# Substitutions in a nanobody against a MerR family regulator

The target is a MerR family transcriptional regulator from *Ligilactobacillus agilis*, possibly just one domain of it.

Target sequence: MIAEEKYYRIGEVAKLYNLTTPTIRFYEEIGLFPNLKRSAGSLRMFSAEELACIEDVECLKKTGMPLKDIADYIKWKQAGDSNLLQRLELIIKRAQTSDFNQGSSPLN

Starting nanobody, numbered sequentially along the chain: EVQLVESGGGLVQPGGSLRLSCAASGYTFSIELMGWYRQAPGKGREFVAAIERSGSPIYADSVKGRFTISRDNSKNTVYLQMNSLRAEDTAVYYCAASEDYGGGFDYWGQGTQVTVSS

Predicted structure:
Amino acid sequence: MIAEEKYYRIGEVAKLYNLTTPTIRFYEEIGLFPNLKRSAGSLRMFSAEELACIEDVECLKKTGMPLKDIADYIKWKQAGDSNLLQRLELIIKRAQTSDFNQGSSPLN
Amino acid sequence: EVQLVESGGGLVQPGGSLRLSCAASGYTFSIELMGWYRQAPGKGREFVAAIERSGSPIYADSVKGRFTISRDNSKNTVYLQMNSLRAEDTAVYYCAASEDYGGGFDYWGQGTQVTVSS
């Protein structure tokens, strides 16, 4: 399978995830898209990398995780710290499986 | 809807401190996230800090360790304590609020001027 570089504009991304463009700009502002590319006309170009980040953020929001912790998780994932990432991913999976029971803090 | 009114701006020397306040009025029950942006002359608007209803803060890297955001939910007020001010902190500071926990600021104040004179 040949993977083609597909880029989305901010309005398309907002529609795909049922978000607003101000929300997506806020995600950029708090550091969730460090590799976000811009066209020659300064239009934001969202790739599969940024879409995966948005999916992670939306999933983690369901656990009640604070925005700071979500941002730290994304930054650590992109920095390639595999041991820290593995520990965090296990914690997040545990929180996700327990969100059905409500009331639990996803992190201590 | 929701109205935001900033106060506490002014002129200060480098290394000094200021405390900004922003009071929300109207249908404030829906506000999850409050924060601060700033805009220096000739530049775009820049994120400074935000704080969730729970009290969990998030900061831009440029202000970490110098600025502290806090909120008093009983007064629907957010505060920005600015310490160790620098000339590059000179800007109009805008209060912002969002009904969405994940951001997307829908409400904005008119701004308060902060000037750090060397």

All structures and binding effects described here come from computation, not measurement.

## I58W

The substitution I58W, in the binder's CDR2, is predicted to be deleterious. Isoleucine packs against target I30, and tryptophan extends that contact to L67, K68 and A71. New hydrogen bonds appear elsewhere, but binder Y37 loses its hydrogen bond and packing with target E29, and binder L33 leaves target L67. The large ring may gain its contacts at the expense of others. The starting design remains the template, the best design so far, on which each new variant is built.

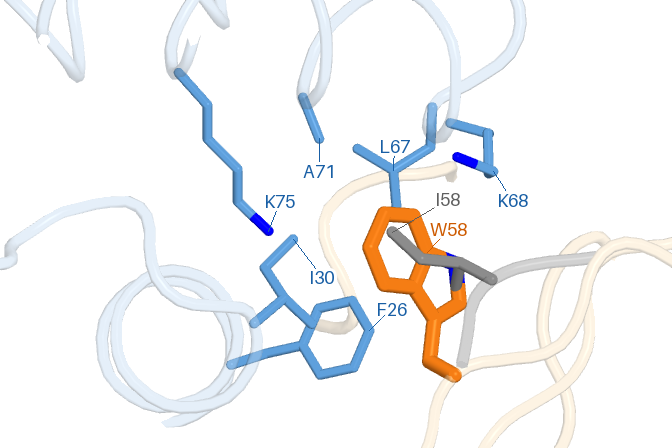
I58W near target I30, L67, K68 and A71, with the old side chain gray, the new one orange and target residues blue. Each close-up shows one of several predicted models, with close polar atoms joined by dashes; the text follows the consensus of the predictions, so the two can differ.

## G103P

In CDR3, G103P brings a large predicted loss. The binder's glycine only grazes target T23 and F26, yet with proline no reliable complex can be modelled. Proline adds bulk and restricts the backbone, either of which could disturb a loop lying close to the target.

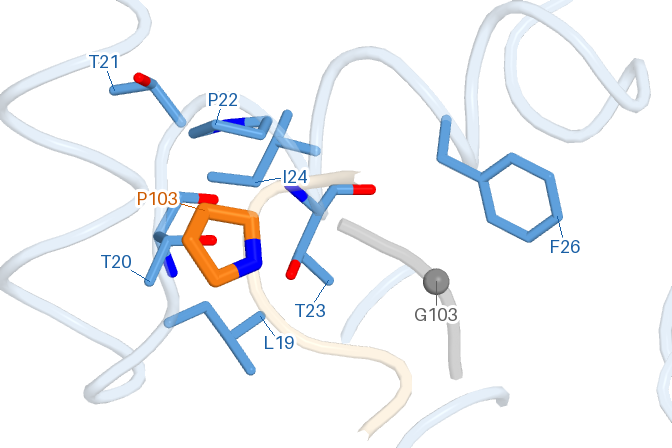
G103P laid onto the template's pose, near target P22, T23 and F26.

## P57T

The CDR2 variant P57T ranks lower than the template. Proline and threonine both make only marginal contact with target K68. Binder K64 moves away from the like charge of target K75, which ought to help, so the contacts do not explain the result. Proline's rigidity may support the shape of the loop.

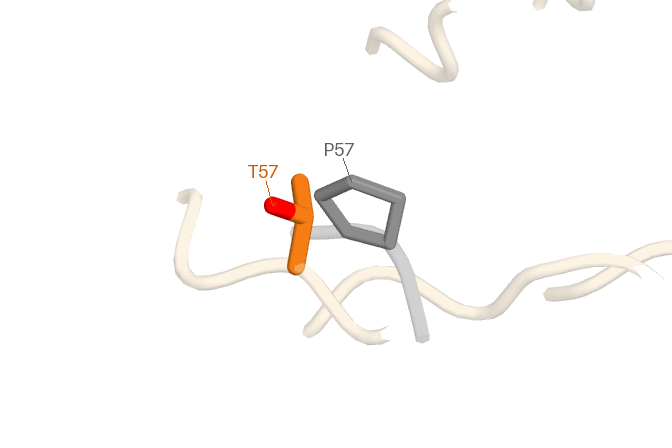
P57T, with no target residue close enough to be drawn.

## S56D

S56D is predicted to be neutral. This CDR2 serine skims target P66 and K68, whereas aspartate packs against P66. The new negative charge forms no salt bridge with K68, suggesting a peripheral position with little to gain. The template keeps serine.

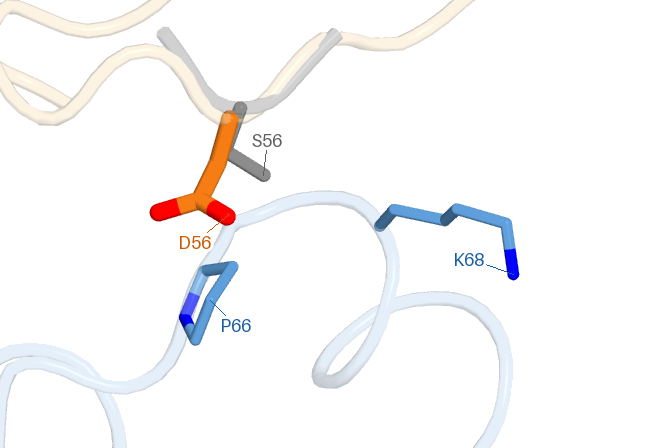
S56D beside target P66 and K68.

## A50L

Enlarging a CDR2 side chain with A50L leaves the ranking about the same. Alanine packs against target F26, and leucine reaches L67 as well, while binder E52 gains a hydrogen bond to the target K68 backbone. However, binder F47 loses contact with F26, and binder D100 loses its salt bridge to target K61. These changes plausibly cancel, and alanine stays.

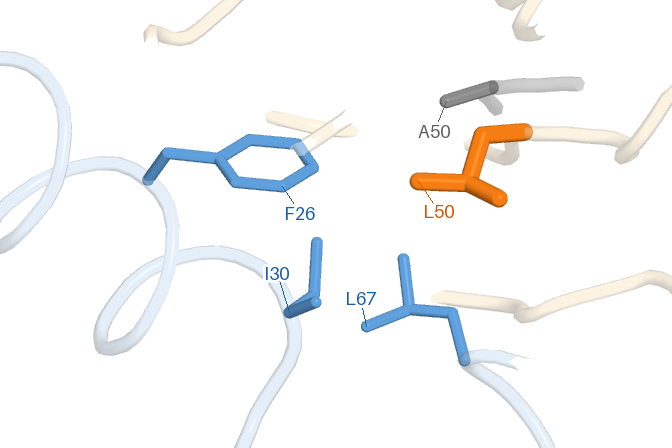
A50L near target F26, I30 and L67.

## E52M

E52M, also in CDR2, is predicted to be strongly deleterious. The binder's glutamate packs against target P66 and L67 and hydrogen-bonds to the L67 backbone. Methionine has a similar length but lacks the carboxylate, a good acceptor for a backbone NH. The variant has no dependable pose, which suggests that packing alone is insufficient here.

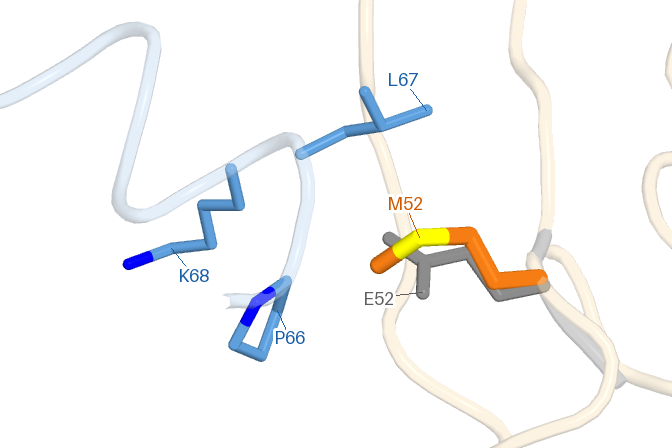
E52M laid onto the template's pose, beside target P66, L67 and K68.

## F105T

With F105T, the design ranks far lower. This CDR3 phenylalanine rests against target F26, pairing aromatic rings at the interface. Threonine is short and polar, and would probably leave part of F26 uncovered, although the modelled complex is too uncertain to show this.

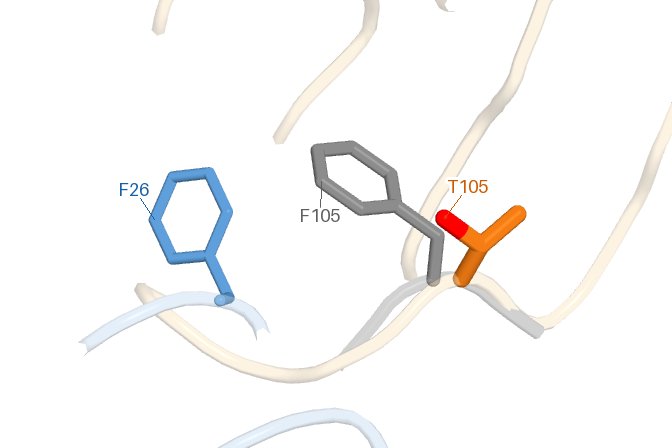
F105T beside target F26.

## G103E

A large predicted loss follows from G103E. Glutamate replaces the CDR3 glycine that lightly touches target T23 and F26, and no convincing pose emerges. Since glutamate restricts the backbone much less than proline, the problem may extend beyond proline's ring to having a side chain here at all.

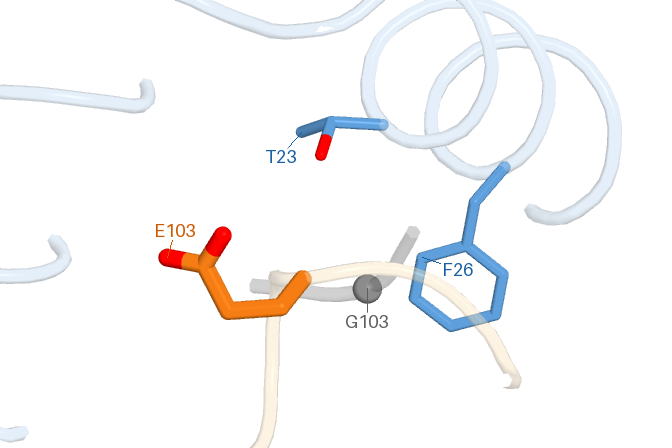
G103E near target T23 and F26.

## Y101R

Y101R, in CDR3, is predicted to be beneficial. Tyrosine packs against target K61 and hydrogen-bonds to the M65 backbone. Arginine gives up the packing but bonds to the backbones of both K61 and M65, while binder E52 loses its packing on target P66.

Target K61 lies near the end of a helix and M65 in the following loop. Such places often expose backbone carbonyls, which would suit the hydrogen-bond donors of arginine's guanidinium group. This variant becomes the template.

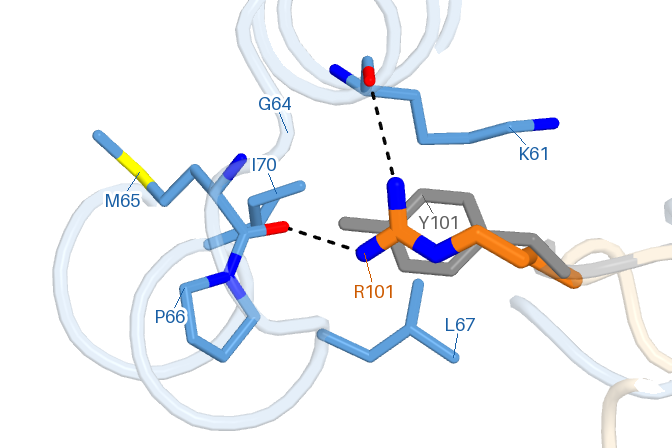
Y101R near target K61, G64, M65 and P66.

## R101E

R101E ranks far below the new template. Glutamate reverses the charge and cannot donate the hydrogen bonds that the binder's arginine makes to the target K61 and M65 backbones. No reliable pose is found. A salt bridge to K61 might seem attractive, but the result fits a site that favors donors for its backbone oxygens.

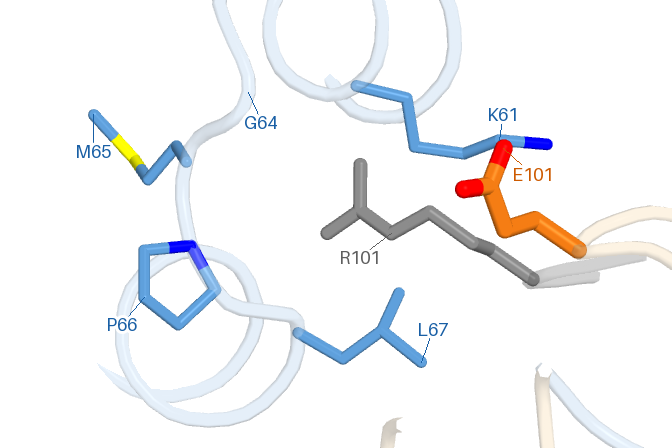
R101E laid onto the template's pose, near target K61 and M65.

## I58V

The predicted effect of I58V is neutral. In the current template, this CDR2 isoleucine packs against target I30, L67 and K68, and valine preserves those contacts. A compact, branched hydrophobic side chain appears sufficient, with or without the extra carbon. Isoleucine is retained.

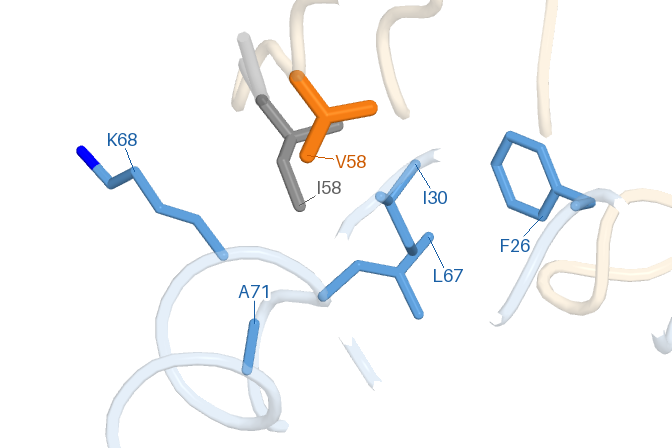
I58V against target I30, L67 and K68.

## E52D

Shortening the CDR2 glutamate with E52D gives a predicted loss. Aspartate keeps the hydrogen bond to the target L67 backbone but no longer packs against that residue. The loss is milder than with methionine, suggesting that the carboxylate matters most and that glutamate's extra length adds useful packing.

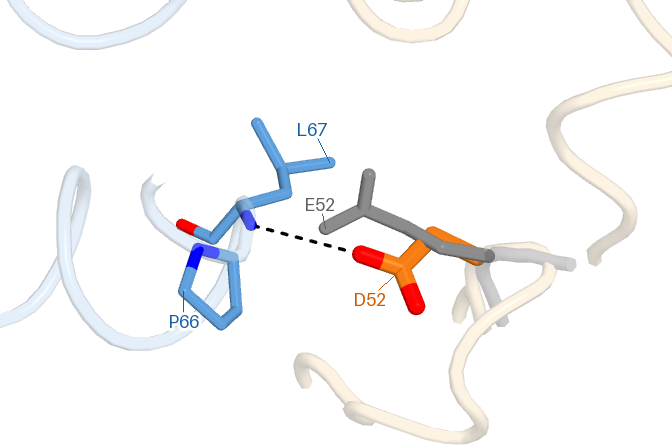
E52D beside target P66 and L67.

## G104N

G104N yields a predicted gain. This CDR3 glycine sits near target T20, P22 and T23 with hardly any contact. Asparagine hydrogen-bonds to T20 and T23 and packs against T20. Its small amide can both donate and accept hydrogen bonds, a likely match for these threonines at the start of a target helix. The substitution joins Y101R in the template.

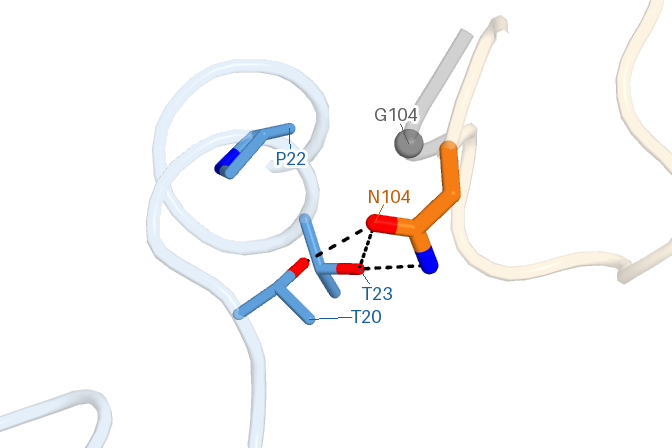
G104N near target T20, P22 and T23.

## G103W

G103W is predicted to be highly deleterious. The binder's glycine now makes glancing contact with target P22 and F26. Tryptophan could in principle stack on F26, but the variant cannot be placed with confidence. The room available at neighboring position 104 does not seem to extend here.

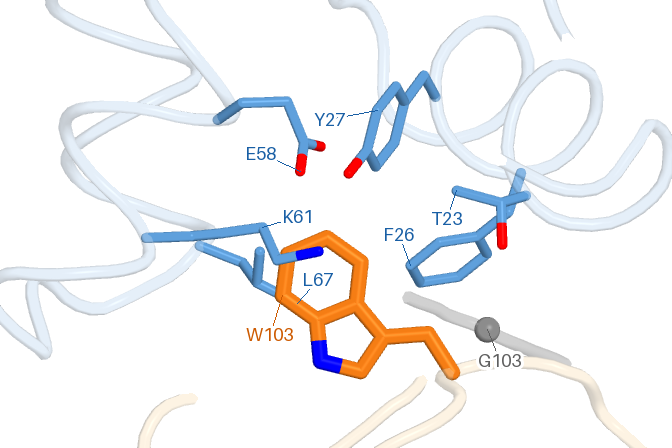
G103W laid onto the template's pose, near target T23, F26, Y27 and K61.

## R101K

The CDR3 substitution R101K causes a large predicted loss. Lysine keeps the positive charge, yet no trustworthy pose remains in place of the one where arginine bonds to the target K61 and M65 backbones. Neutral tyrosine does support a pose, so charge alone cannot explain this position. Reach and donor geometry may matter more, and both arginine and tyrosine carry their donors on a flat group.

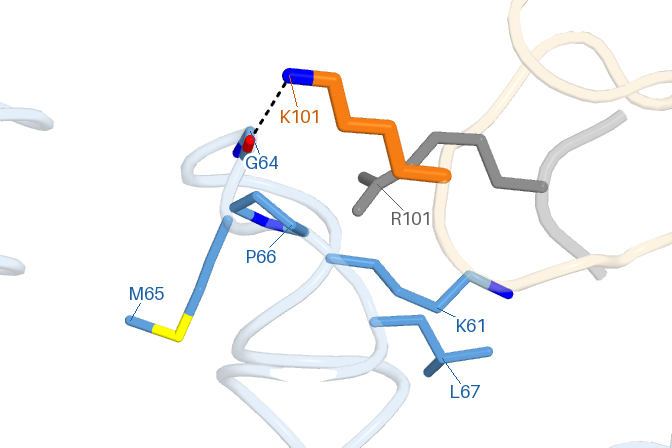
R101K near target K61, G64 and M65.

## G103D

G103D also ranks far below the template. Even the short side chain of aspartate leaves the complex poorly defined, where the binder's glycine merely brushes target P22 and F26. Rigid, acidic and aromatic replacements all fare alike, pointing to a tight space or a backbone conformation that favors glycine.

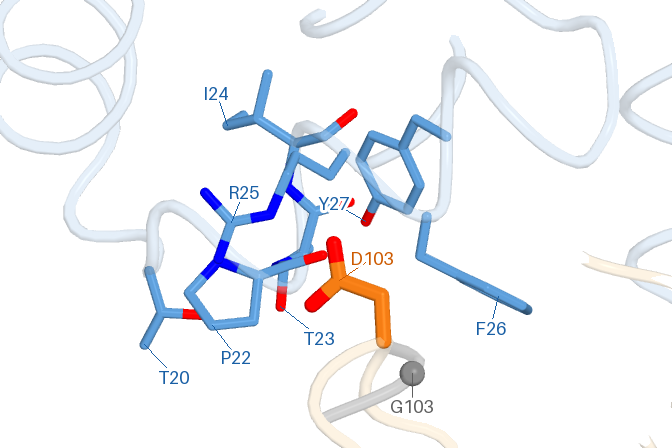
G103D laid onto the template's pose, near target P22, T23 and F26.

## E52Y

For E52Y, the prediction is a large loss. The CDR2 glutamate both packs against target L67 and bonds to its backbone, while the tyrosine variant has no credible pose. A hydroxyl can form hydrogen bonds, but at the tip of a bulky ring it is probably a poor stand-in for the carboxylate.

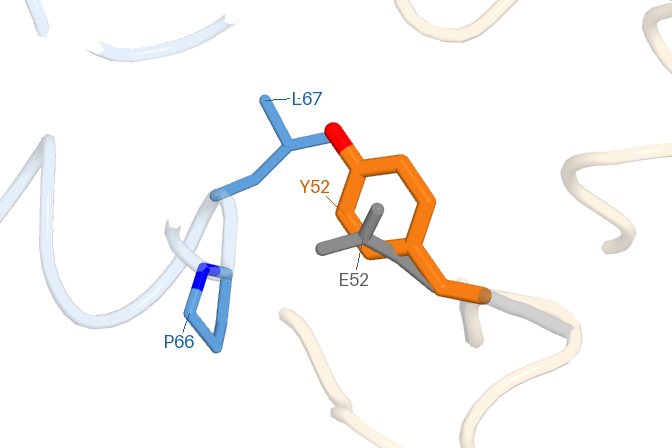
E52Y laid onto the template's pose, beside target P66 and L67.

## I58F

I58F is predicted to be deleterious. Phenylalanine adds target F26 and K68 to the I30 and L67 contacts that isoleucine makes in this template, but the pose shifts. Binder Y37 trades its hydrogen bond and packing with target E29 for similar contacts with P22. Binder F47 leaves target I30, while binder E52 regains target P66. As with tryptophan, a ring here appears to pull the framework away from E29.

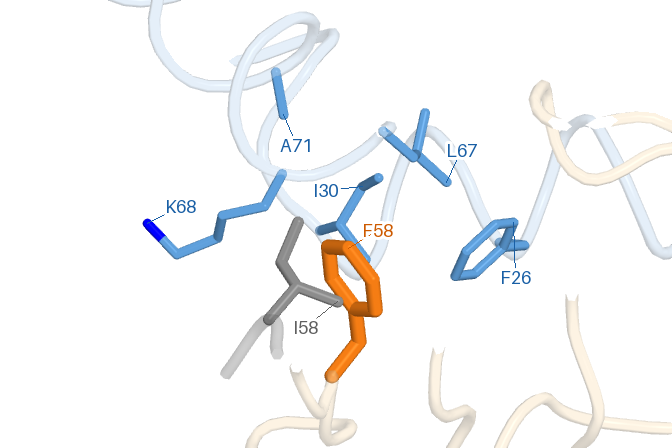
I58F near target F26, I30, L67 and K68.

## G102D

G102D ranks about level with the template. This CDR3 glycine hydrogen-bonds to target T23 through its backbone. Aspartate keeps that bond, packs against T23 and adds a salt bridge to target K61. The cost of stripping water from the charges, or of restricting the loop, may offset these contacts. Glycine is kept.

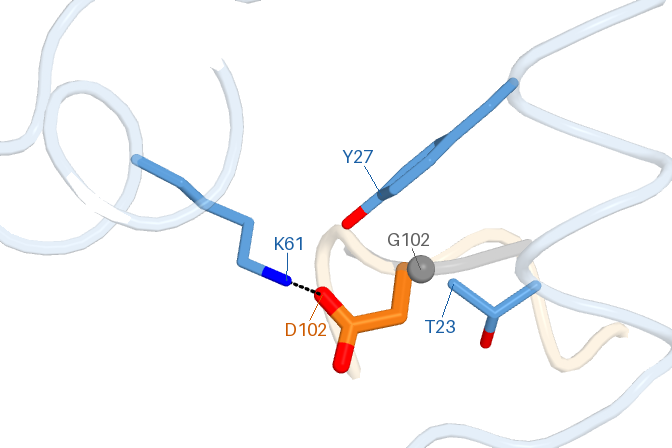
G102D near target T23, Y27 and K61.

## Y101R/G104N

The best design carries Y101R/G104N. It ranks far higher than the starting nanobody, and its interface is predicted with confidence.

Final sequence: EVQLVESGGGLVQPGGSLRLSCAASGYTFSIELMGWYRQAPGKGREFVAAIERSGSPIYADSVKGRFTISRDNSKNTVYLQMNSLRAEDTAVYYCAASEDRGGNFDYWGQGTQVTVSS

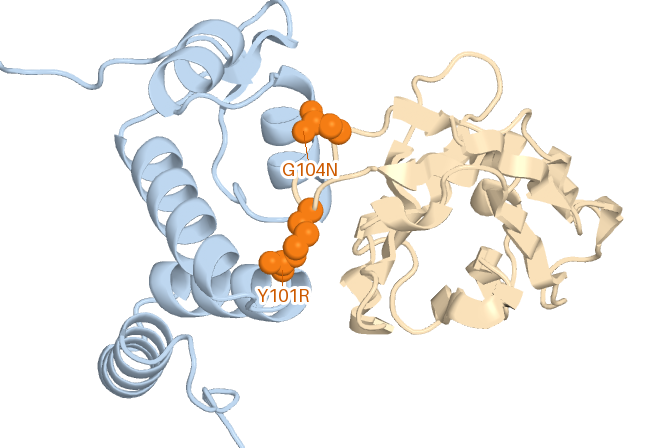
The whole final complex, with the target pale blue, the binder pale orange and the substituted side chains as orange spheres.

## What this target wants from a binder

The predictions favor hydrophobic cover over target F26, I30 and L67. Binder L33 and F105 meet F26, F47 meets I30, and I58 spans I30 and L67. Position 105 prefers its aromatic ring to threonine, whereas position 58 does best with isoleucine or valine. Binder Y37 bonds to target E29, a contact lost in both lower-ranking aromatic variants at 58.

Around that patch, the predictions favor well-placed hydrogen bonds. Binder position 101 does best with arginine, directed at the target K61 and M65 backbones. Position 104 benefits from asparagine facing target T20 and T23, and position 52 needs the length and carboxylate of glutamate at target L67. Glycine at 103 and proline at 57 are worth keeping despite their scant contacts.

The changes to avoid are rings at 58, replacements for G103 or E52, and lysine or glutamate at 101. Binder positions 50, 56 and 102 tolerate the substitutions tried, but their added contacts, even a salt bridge, bring no predicted gain.